Student: The target is a bacterial cupin, with this sequence: MAHEHAQPGVVLDLNTFGGSTSTAVVKEKNFEVIRIVVEAGKPIPPHKVEGPITVQCLSGRCTFFVGEEPRELVSGSWLYLTGGTIHALESEENAILLVSILFNRTD

The starting binder is: DAVEAFKAAMERVRESMNWADIYNLAEDFEEFLEEADESNPEDREFAEKMRRFYEKNEGDFKALVADWAQ

Here is the predicted structure of the unmutated complex.
Amino acid sequence: MAHEHAQPGVVLDLNTFGGSTSTAVVKEKNFEVIRIVVEAGKPIPPHKVEGPITVQCLSGRCTFFVGEEPRELVSGSWLYLTGGTIHALESEENAILLVSILFNRTD
Amino acid sequence: DAVEAFKAAMERVRESMNWADIYNLAEDFEEFLEEADESNPEDREFAEKMRRFYEKNEGDFKALVADWAQ
């Protein structure tokens, strides 16, 4: 199965992109964009990412933990975190999120 | 086998270092720990080591893989 990355200036339908697993949409030096699949019953444990992230719920719903504080995401919900903020995800039903990671690169 | 799936995911992250593979690894982590805790002594020891890397790195799965690869 081949996963196509987005191309600059080319429209991509994220509702159908990437199938049933989390898939890279963009991988650039200074940022990455990922279509995240949150599978019902398979929580993503508390974790962190080195740079700031933005999170958009594209479909479904899930519980997004900022530290230990729950936030409900539904289609259209959006939030962001500064780098190093611990977060976790879980859901009773499948959800799709679009996550952008911004890197603080010095080189 | 959740243990073998986790090991394969670790290899993918080591080779790719993309965040999509890191998120897929993180999603397998809890199931891996549960299955390994009920498995043979070698798997239990491996799970304990991965739990220590997870705790040491405060949930940074990229760093966990780096520790494992050393």
């Amino acid at each position: 199965m081949a996963h196509e990355h987005a191309q600059p200036g080319v429209v991509l339908d994220l509702n159908t992109f990437g199938g049933s697993t989390s898939t890279a949409v963009v991988k650039e030096k200074n940022f990455e964009v990922i279509r995240i699949v949150v599978e019902a019953g398979k929580p993503i444990p508390p974790h962190k990412v080195e740079g700031p992230i933005t999170v958009q719920c594209l479909s479904g719903r899930c519980t997004f933990f900022v530290g230990e504080e729950p936030r409900e995401l539904v289609s259209g919900s959006w939030l962001y975190l500064t780098g190093g903020t611990i977060h976790a995800l879980e859901s009773e039903e499948n959800a799709i999120l679009l996550v952008s990671i911004l890197f603080n690169r010095t080189d | 086998d959740a243990v073998e799936a986790f090991k394969a995911a670790m290899e993918r992250v080591r080779e790719s270092m993309n965040w999509a593979d890191i998120y897929n690894l993180a999603e397998d982590f809890e199931e891996f720990l549960e299955e390994a805790d009920e498995s043979n002594p070698e798997d239990r020891e491996f799970a304990e080591k991965m739990r220590r890397f997870y705790e040491k790195n405060e949930g940074d799965f990229k760093a966990l893989v780096a520790d494992w690869a050393q």

Tutor: All structures and binding outcomes here are computed rather than measured.

Student: The first trial is F61V in the binder. Does binding go up, go down or stay flat?

Tutor: Far down, by prediction. F61, in the binder's fourth helix, rests against target P45 and H47, and with valine there is no reliably modelled complex. A short, branched side chain probably cannot cover the surface that the aromatic ring does. The start remains the running best.

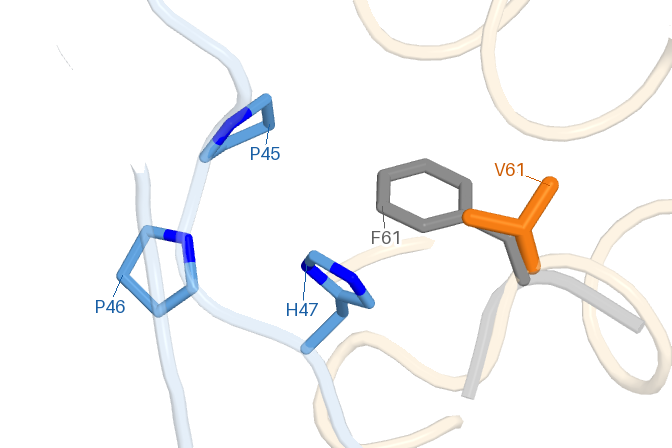
F61V beside target P45, P46 and H47, with the old side chain gray, the new one orange and target residues blue. Each close-up shows one of several predicted models, with close polar atoms joined by dashes; the text follows the consensus of the predictions, so the two can differ.

Student: Relative to the running best, would N24E/L33M raise or lower binding?

Tutor: Neither; predicted binding is about the same. Binder N24, in helix 2, touches target S22 and hydrogen-bonds to its backbone. Glutamate does likewise and adds a bond to the serine side chain, while binder F29 loses touch with target P45. Neither residue at binder position 33 makes lasting contact. The pair is not kept.

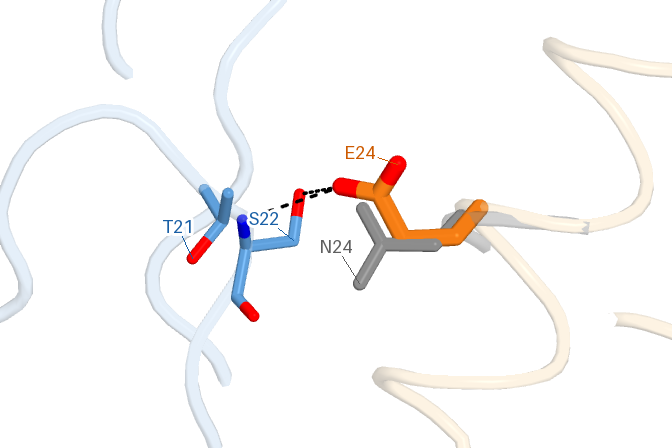
N24E with target T21 and S22.

Student: In your view, is A26K a gain or a loss?

Tutor: A large predicted loss. Binder A26, in helix 2, only grazes target I44 and P45, and the lysine variant cannot be placed with confidence. The likely difficulty is burying a charge against these nonpolar residues.

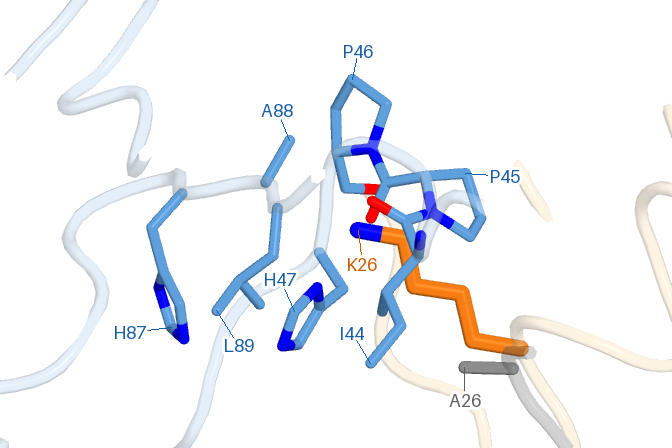
A26K laid onto the earlier design's pose, near target I44, P45, H47 and H87.

Student: Gain, loss or no change from E27R/D60I?

Tutor: A large loss, as computed. Binder E27 lies against target K42 and I44, close to E39, while D60, in a binder loop, leans on target K48. No dependable pose emerges for the variant. Arginine might be repelled by K42, or isoleucine might suit the loop poorly, but the effects cannot be separated.

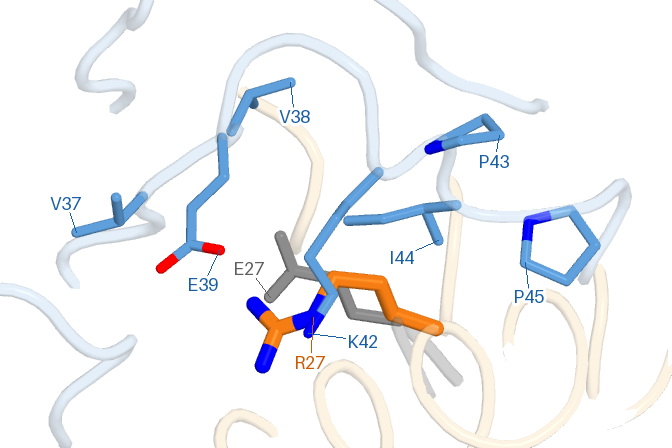
E27R overlaid on the earlier design's pose, with target E39, K42 and I44.

Student: Is A20L/Y54M expected to keep, gain or lose binding?

Tutor: It is expected to lose binding. Binder A20 sits against target T23 and A24, and Y54, in binder helix 3, hydrogen-bonds to the backbone of target P46. The variant's placement is uncertain. Leucine may crowd the target strand, and methionine cannot supply tyrosine's bond, so either could be responsible.

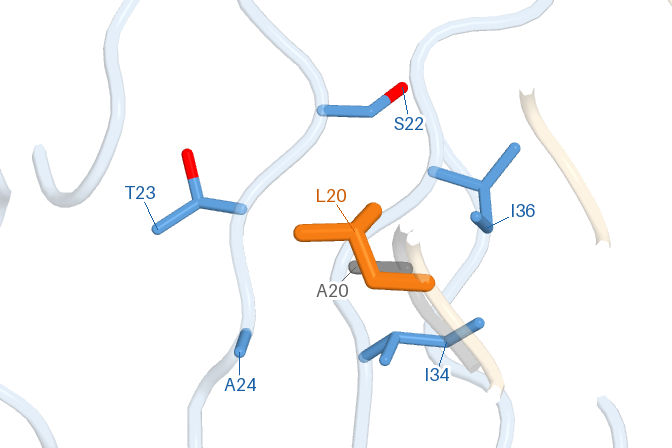
A20L near target T23, A24 and I34.

Student: Up, down or flat for A20S/E30R?

Tutor: Flat, in the prediction. Serine keeps target A24 but gives up T23. Binder E30 touches target P45, and arginine extends to K42 and P43, bonding to the P43 backbone. Elsewhere, binder Y23 gains a hydrogen bond to target H47, while the losses include binder D28's salt bridge with target K42. These shifts may cancel, and the start stays in place.

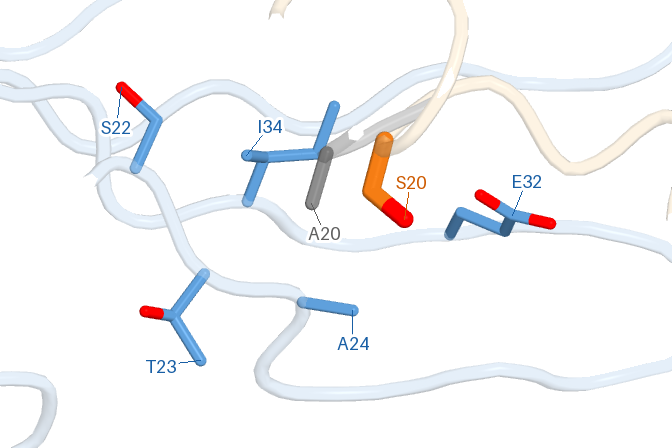
A20S alongside target T23, A24 and E32.

Student: Would Y54V be expected to raise or lower binding?

Tutor: Lower it sharply, the prediction says. The tyrosine's hydrogen bond to the backbone of target P46 is beyond valine, which has neither the reach nor a hydroxyl. That may be why no convincing bound arrangement appears.

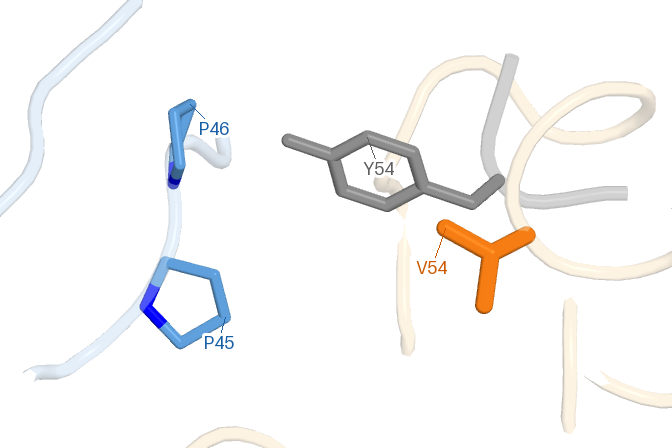
Y54V with target P45 and P46.

Student: Do you read E27V as a gain or a loss?

Tutor: A predicted gain. Valine keeps the contact with target I44, leaves K42, and removes a negative charge from beside target E39. Binder D28's salt bridge and F29's contact with target P45 also disappear. Relief of charge repulsion plausibly outweighs those losses. Arginine removes the acid too, but brings a positive charge near K42 and comes paired with D60I. The E27V variant becomes the running best.

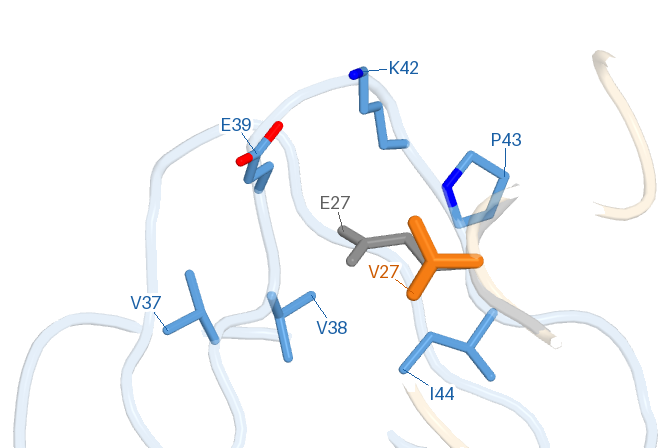
E27V among target E39, K42 and I44.

Student: Gain, loss or no change from adding S16W?

Tutor: A large computed loss. Binder S16, in helix 1, makes a backbone hydrogen bond to target K27. Tryptophan has the same backbone, so its bulk may prevent the close approach, though there is no trustworthy pose to confirm that.

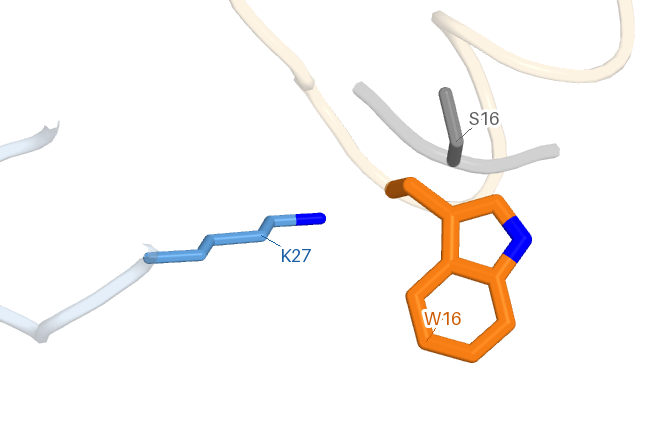
S16W next to target K27.

Student: Should A26M keep, gain or lose binding?

Tutor: It is predicted to gain a great deal. Where alanine hardly reaches the target, methionine settles against I44, P45 and H47. Binder A20, V27 and F29 also pick up target I34, K42 and P45 respectively, while binder E30 slips away from P45. A flexible, nonpolar chain seems to fill unused space. Lysine is similarly long, which suggests that its trouble is charge. A26M joins E27V in the running best.

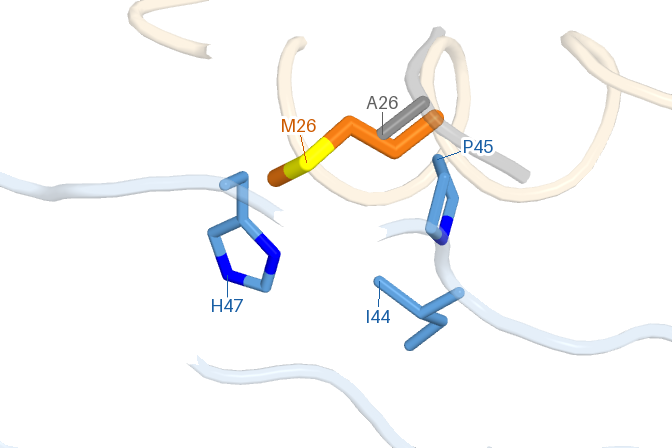
A26M with target I44, P45 and H47.

Student: Does Y54R send binding up, down or nowhere?

Tutor: Far down, as modelled. Arginine makes no stable target contact, so the bond to the P46 backbone is gone. Binder E31 gains a salt bridge with target K42, but binder V27 and F29 lose target I44 and P45. Being able to donate hydrogen bonds is apparently of little use unless the donor is held in position.

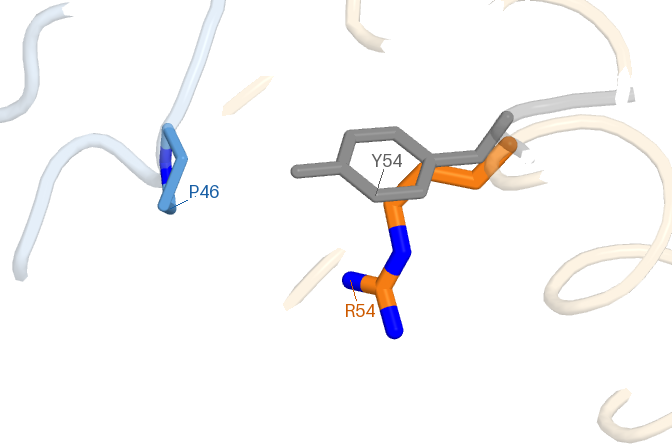
Y54R and target P46.

Student: Against the running best, would Y54F raise or lower binding?

Tutor: It is expected to lower it greatly. Phenylalanine keeps the ring but only brushes target P46, and the same V27 and F29 contacts lapse. Since the mutation removes just the hydroxyl, this is good evidence that the hydrogen bond is what makes tyrosine valuable here.

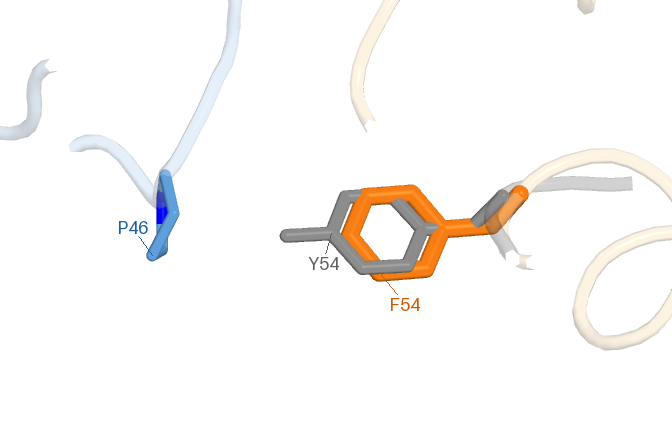
Y54F beside target P46.

Student: Would you call N18S/E30V a gain or a loss?

Tutor: A gain, by prediction. In the binder loop before helix 2, serine touches target K27 as asparagine does. Binder E30 now only skims target P43 and P45, whereas valine sits against P45. Binder E31 gains a salt bridge with target K42, although V27 loses target I44 and F29 loses P45. Valine may suit the nonpolar proline ring better, but neither mutation is tested alone. Both enter the running best.

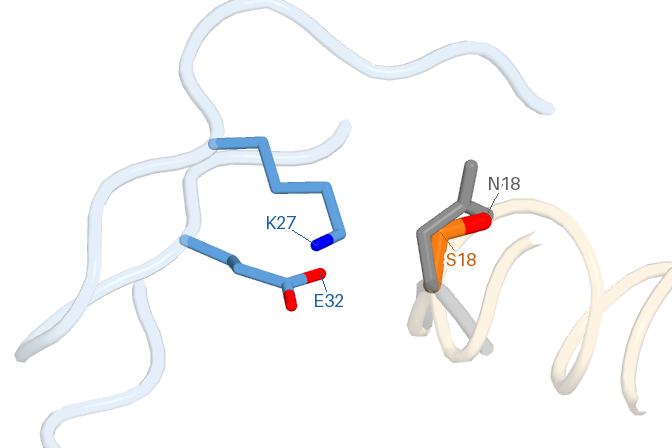
N18S near target K27 and E32.

Student: Gain, loss or no change from Y23I/F61W?

Tutor: A heavy predicted loss. Binder Y23, in helix 2, contacts target I36, I44 and H47 and hydrogen-bonds to that histidine; isoleucine retains only I36 and I44. Tryptophan at binder position 61 just grazes target P46 and H47, giving up phenylalanine's fit against P45 and H47. Binder W19 and A20 also lose target I34, and E58 loses its salt bridge to target K48. Both mutations loosen contact with H47, so either may contribute.

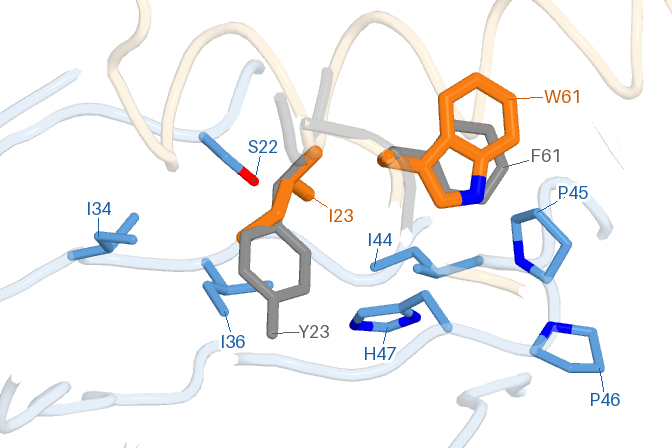
Y23I/F61W with target I36, I44, P45, P46 and H47.

Student: Is Y54L likely to keep, gain or lose binding?

Tutor: Likely to lose much of it, as computed. Leucine has no persistent target contact and cannot bond to the P46 backbone. New contacts elsewhere, such as binder Y23 with target I34, do not appear to compensate.

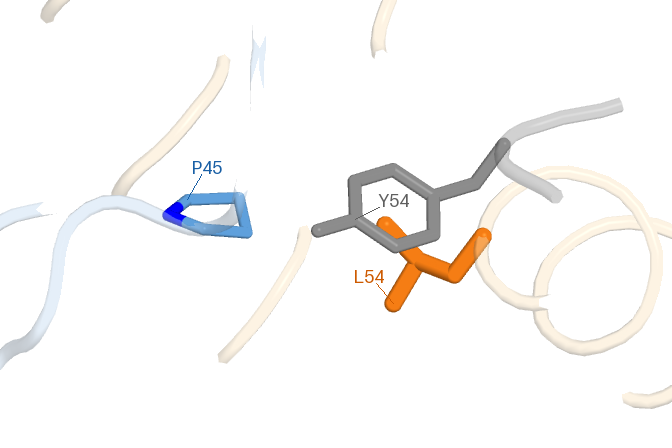
Y54L near target P45, with the old binder laid onto the new pose.

Student: Up, down or flat with E48Q?

Tutor: Predicted flat. Binder position 48, in helix 3, has no sustained contact with the target as either glutamate or glutamine, so its charge probably matters little. The running best keeps E48.

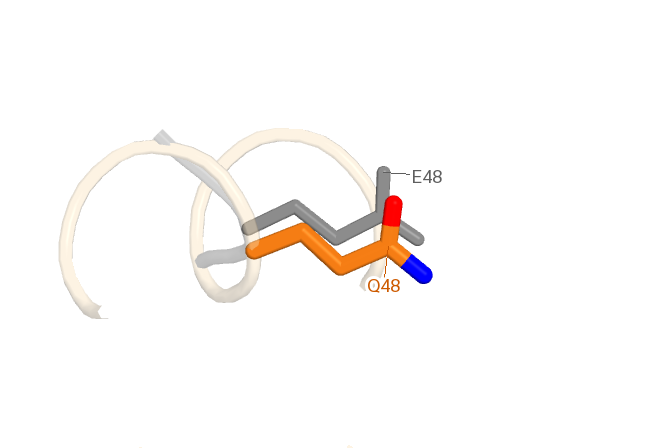
E48Q, with no target residue close enough to be drawn.

Student: Would Y23H/D60W raise or lower binding?

Tutor: Lower it substantially, according to the prediction. Histidine keeps target I36 but loses I44 and H47, including the hydrogen bond, and binder A20 parts from target I34. Tryptophan reaches beyond aspartate's contact with target K48 to V49 and E50. Losing the tyrosine is a plausible cause, though D60W could also be harmful despite its wider footprint.

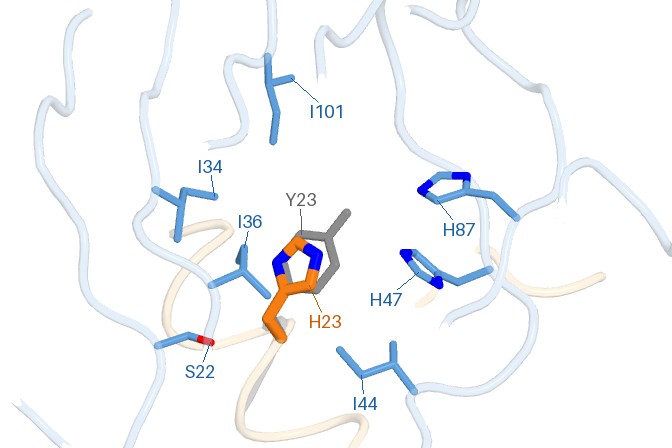
Y23H among target I36, I44 and H47.

Student: Is E58I a gain or a loss, as you see it?

Tutor: A modelled loss. Binder E58, in the loop after helix 3, forms a salt bridge with target K48. Isoleucine trades it for nonpolar contact with target I86. Contacts also shift around target E32 and I34, with binder W19 losing ground as A20 and Y23 gain it. The charge pair seems worth more than its replacement.

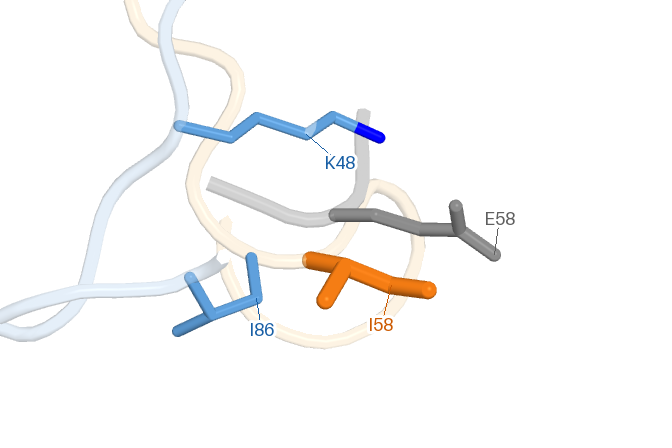
E58I with target K48 and I86.

Student: Gain, loss or no change from E31D/E58D?

Tutor: Essentially no predicted change. Binder D58 preserves the salt bridge with target K48, while the shorter D31 scarcely reaches target K42 and loses that bridge. Binder Y23 gains target I34. This suggests that either acid serves at 58 and that the K42 bridge is dispensable. Neither mutation is carried forward.

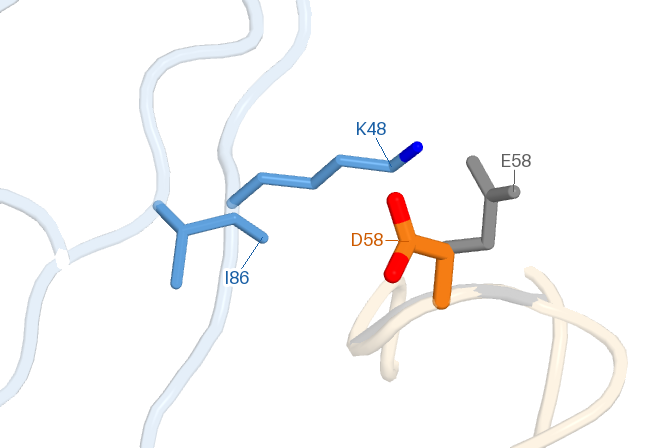
E58D near target K48 and I86.

Student: Which design is best overall?

Tutor: The one carrying N18S/A26M/E27V/E30V. It is predicted to bind far better than the start, with a confidently modelled interface. Its sequence is: DAVEAFKAAMERVRESMSWADIYNLMVDFVEFLEEADESNPEDREFAEKMRRFYEKNEGDFKALVADWAQ

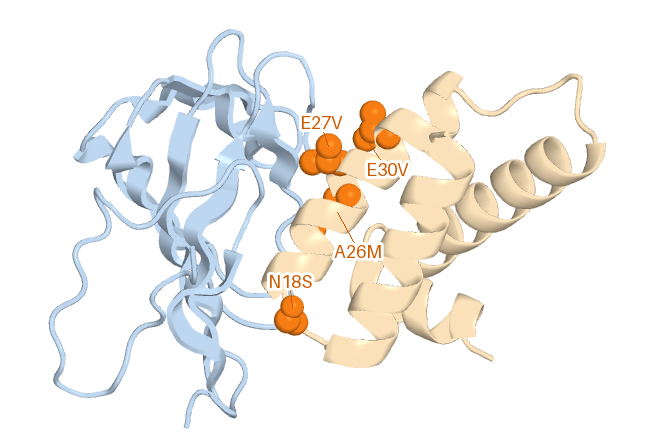
The whole final complex, with the target pale blue, the binder pale orange and side chains that differ from the start as orange spheres.

Student: What does this target want from a binder?

Tutor: The predictions favor a close fit along the target loop from K42 to V49. On the binder, that means methionine at 26 against target I44, P45 and H47, phenylalanine at 61 against P45 and H47, and tyrosine at 54 to bond with the P46 backbone. An acid at 58 suits target K48, and uncharged valine at 27 is preferred to glutamate near target E39. Tyrosine at 23 also appears favored, as do serine at 18 and valine at 30 together, though that evidence comes from paired mutations. Binder W19 covers target E32, I34, V49, I101 and F103, but no trial tests it.

The predictions disfavor lysine at binder position 26, tryptophan at 16, a small side chain at 61, trading the acid at 58 for isoleucine, and every replacement tried for Y54, even the removal of its hydroxyl alone.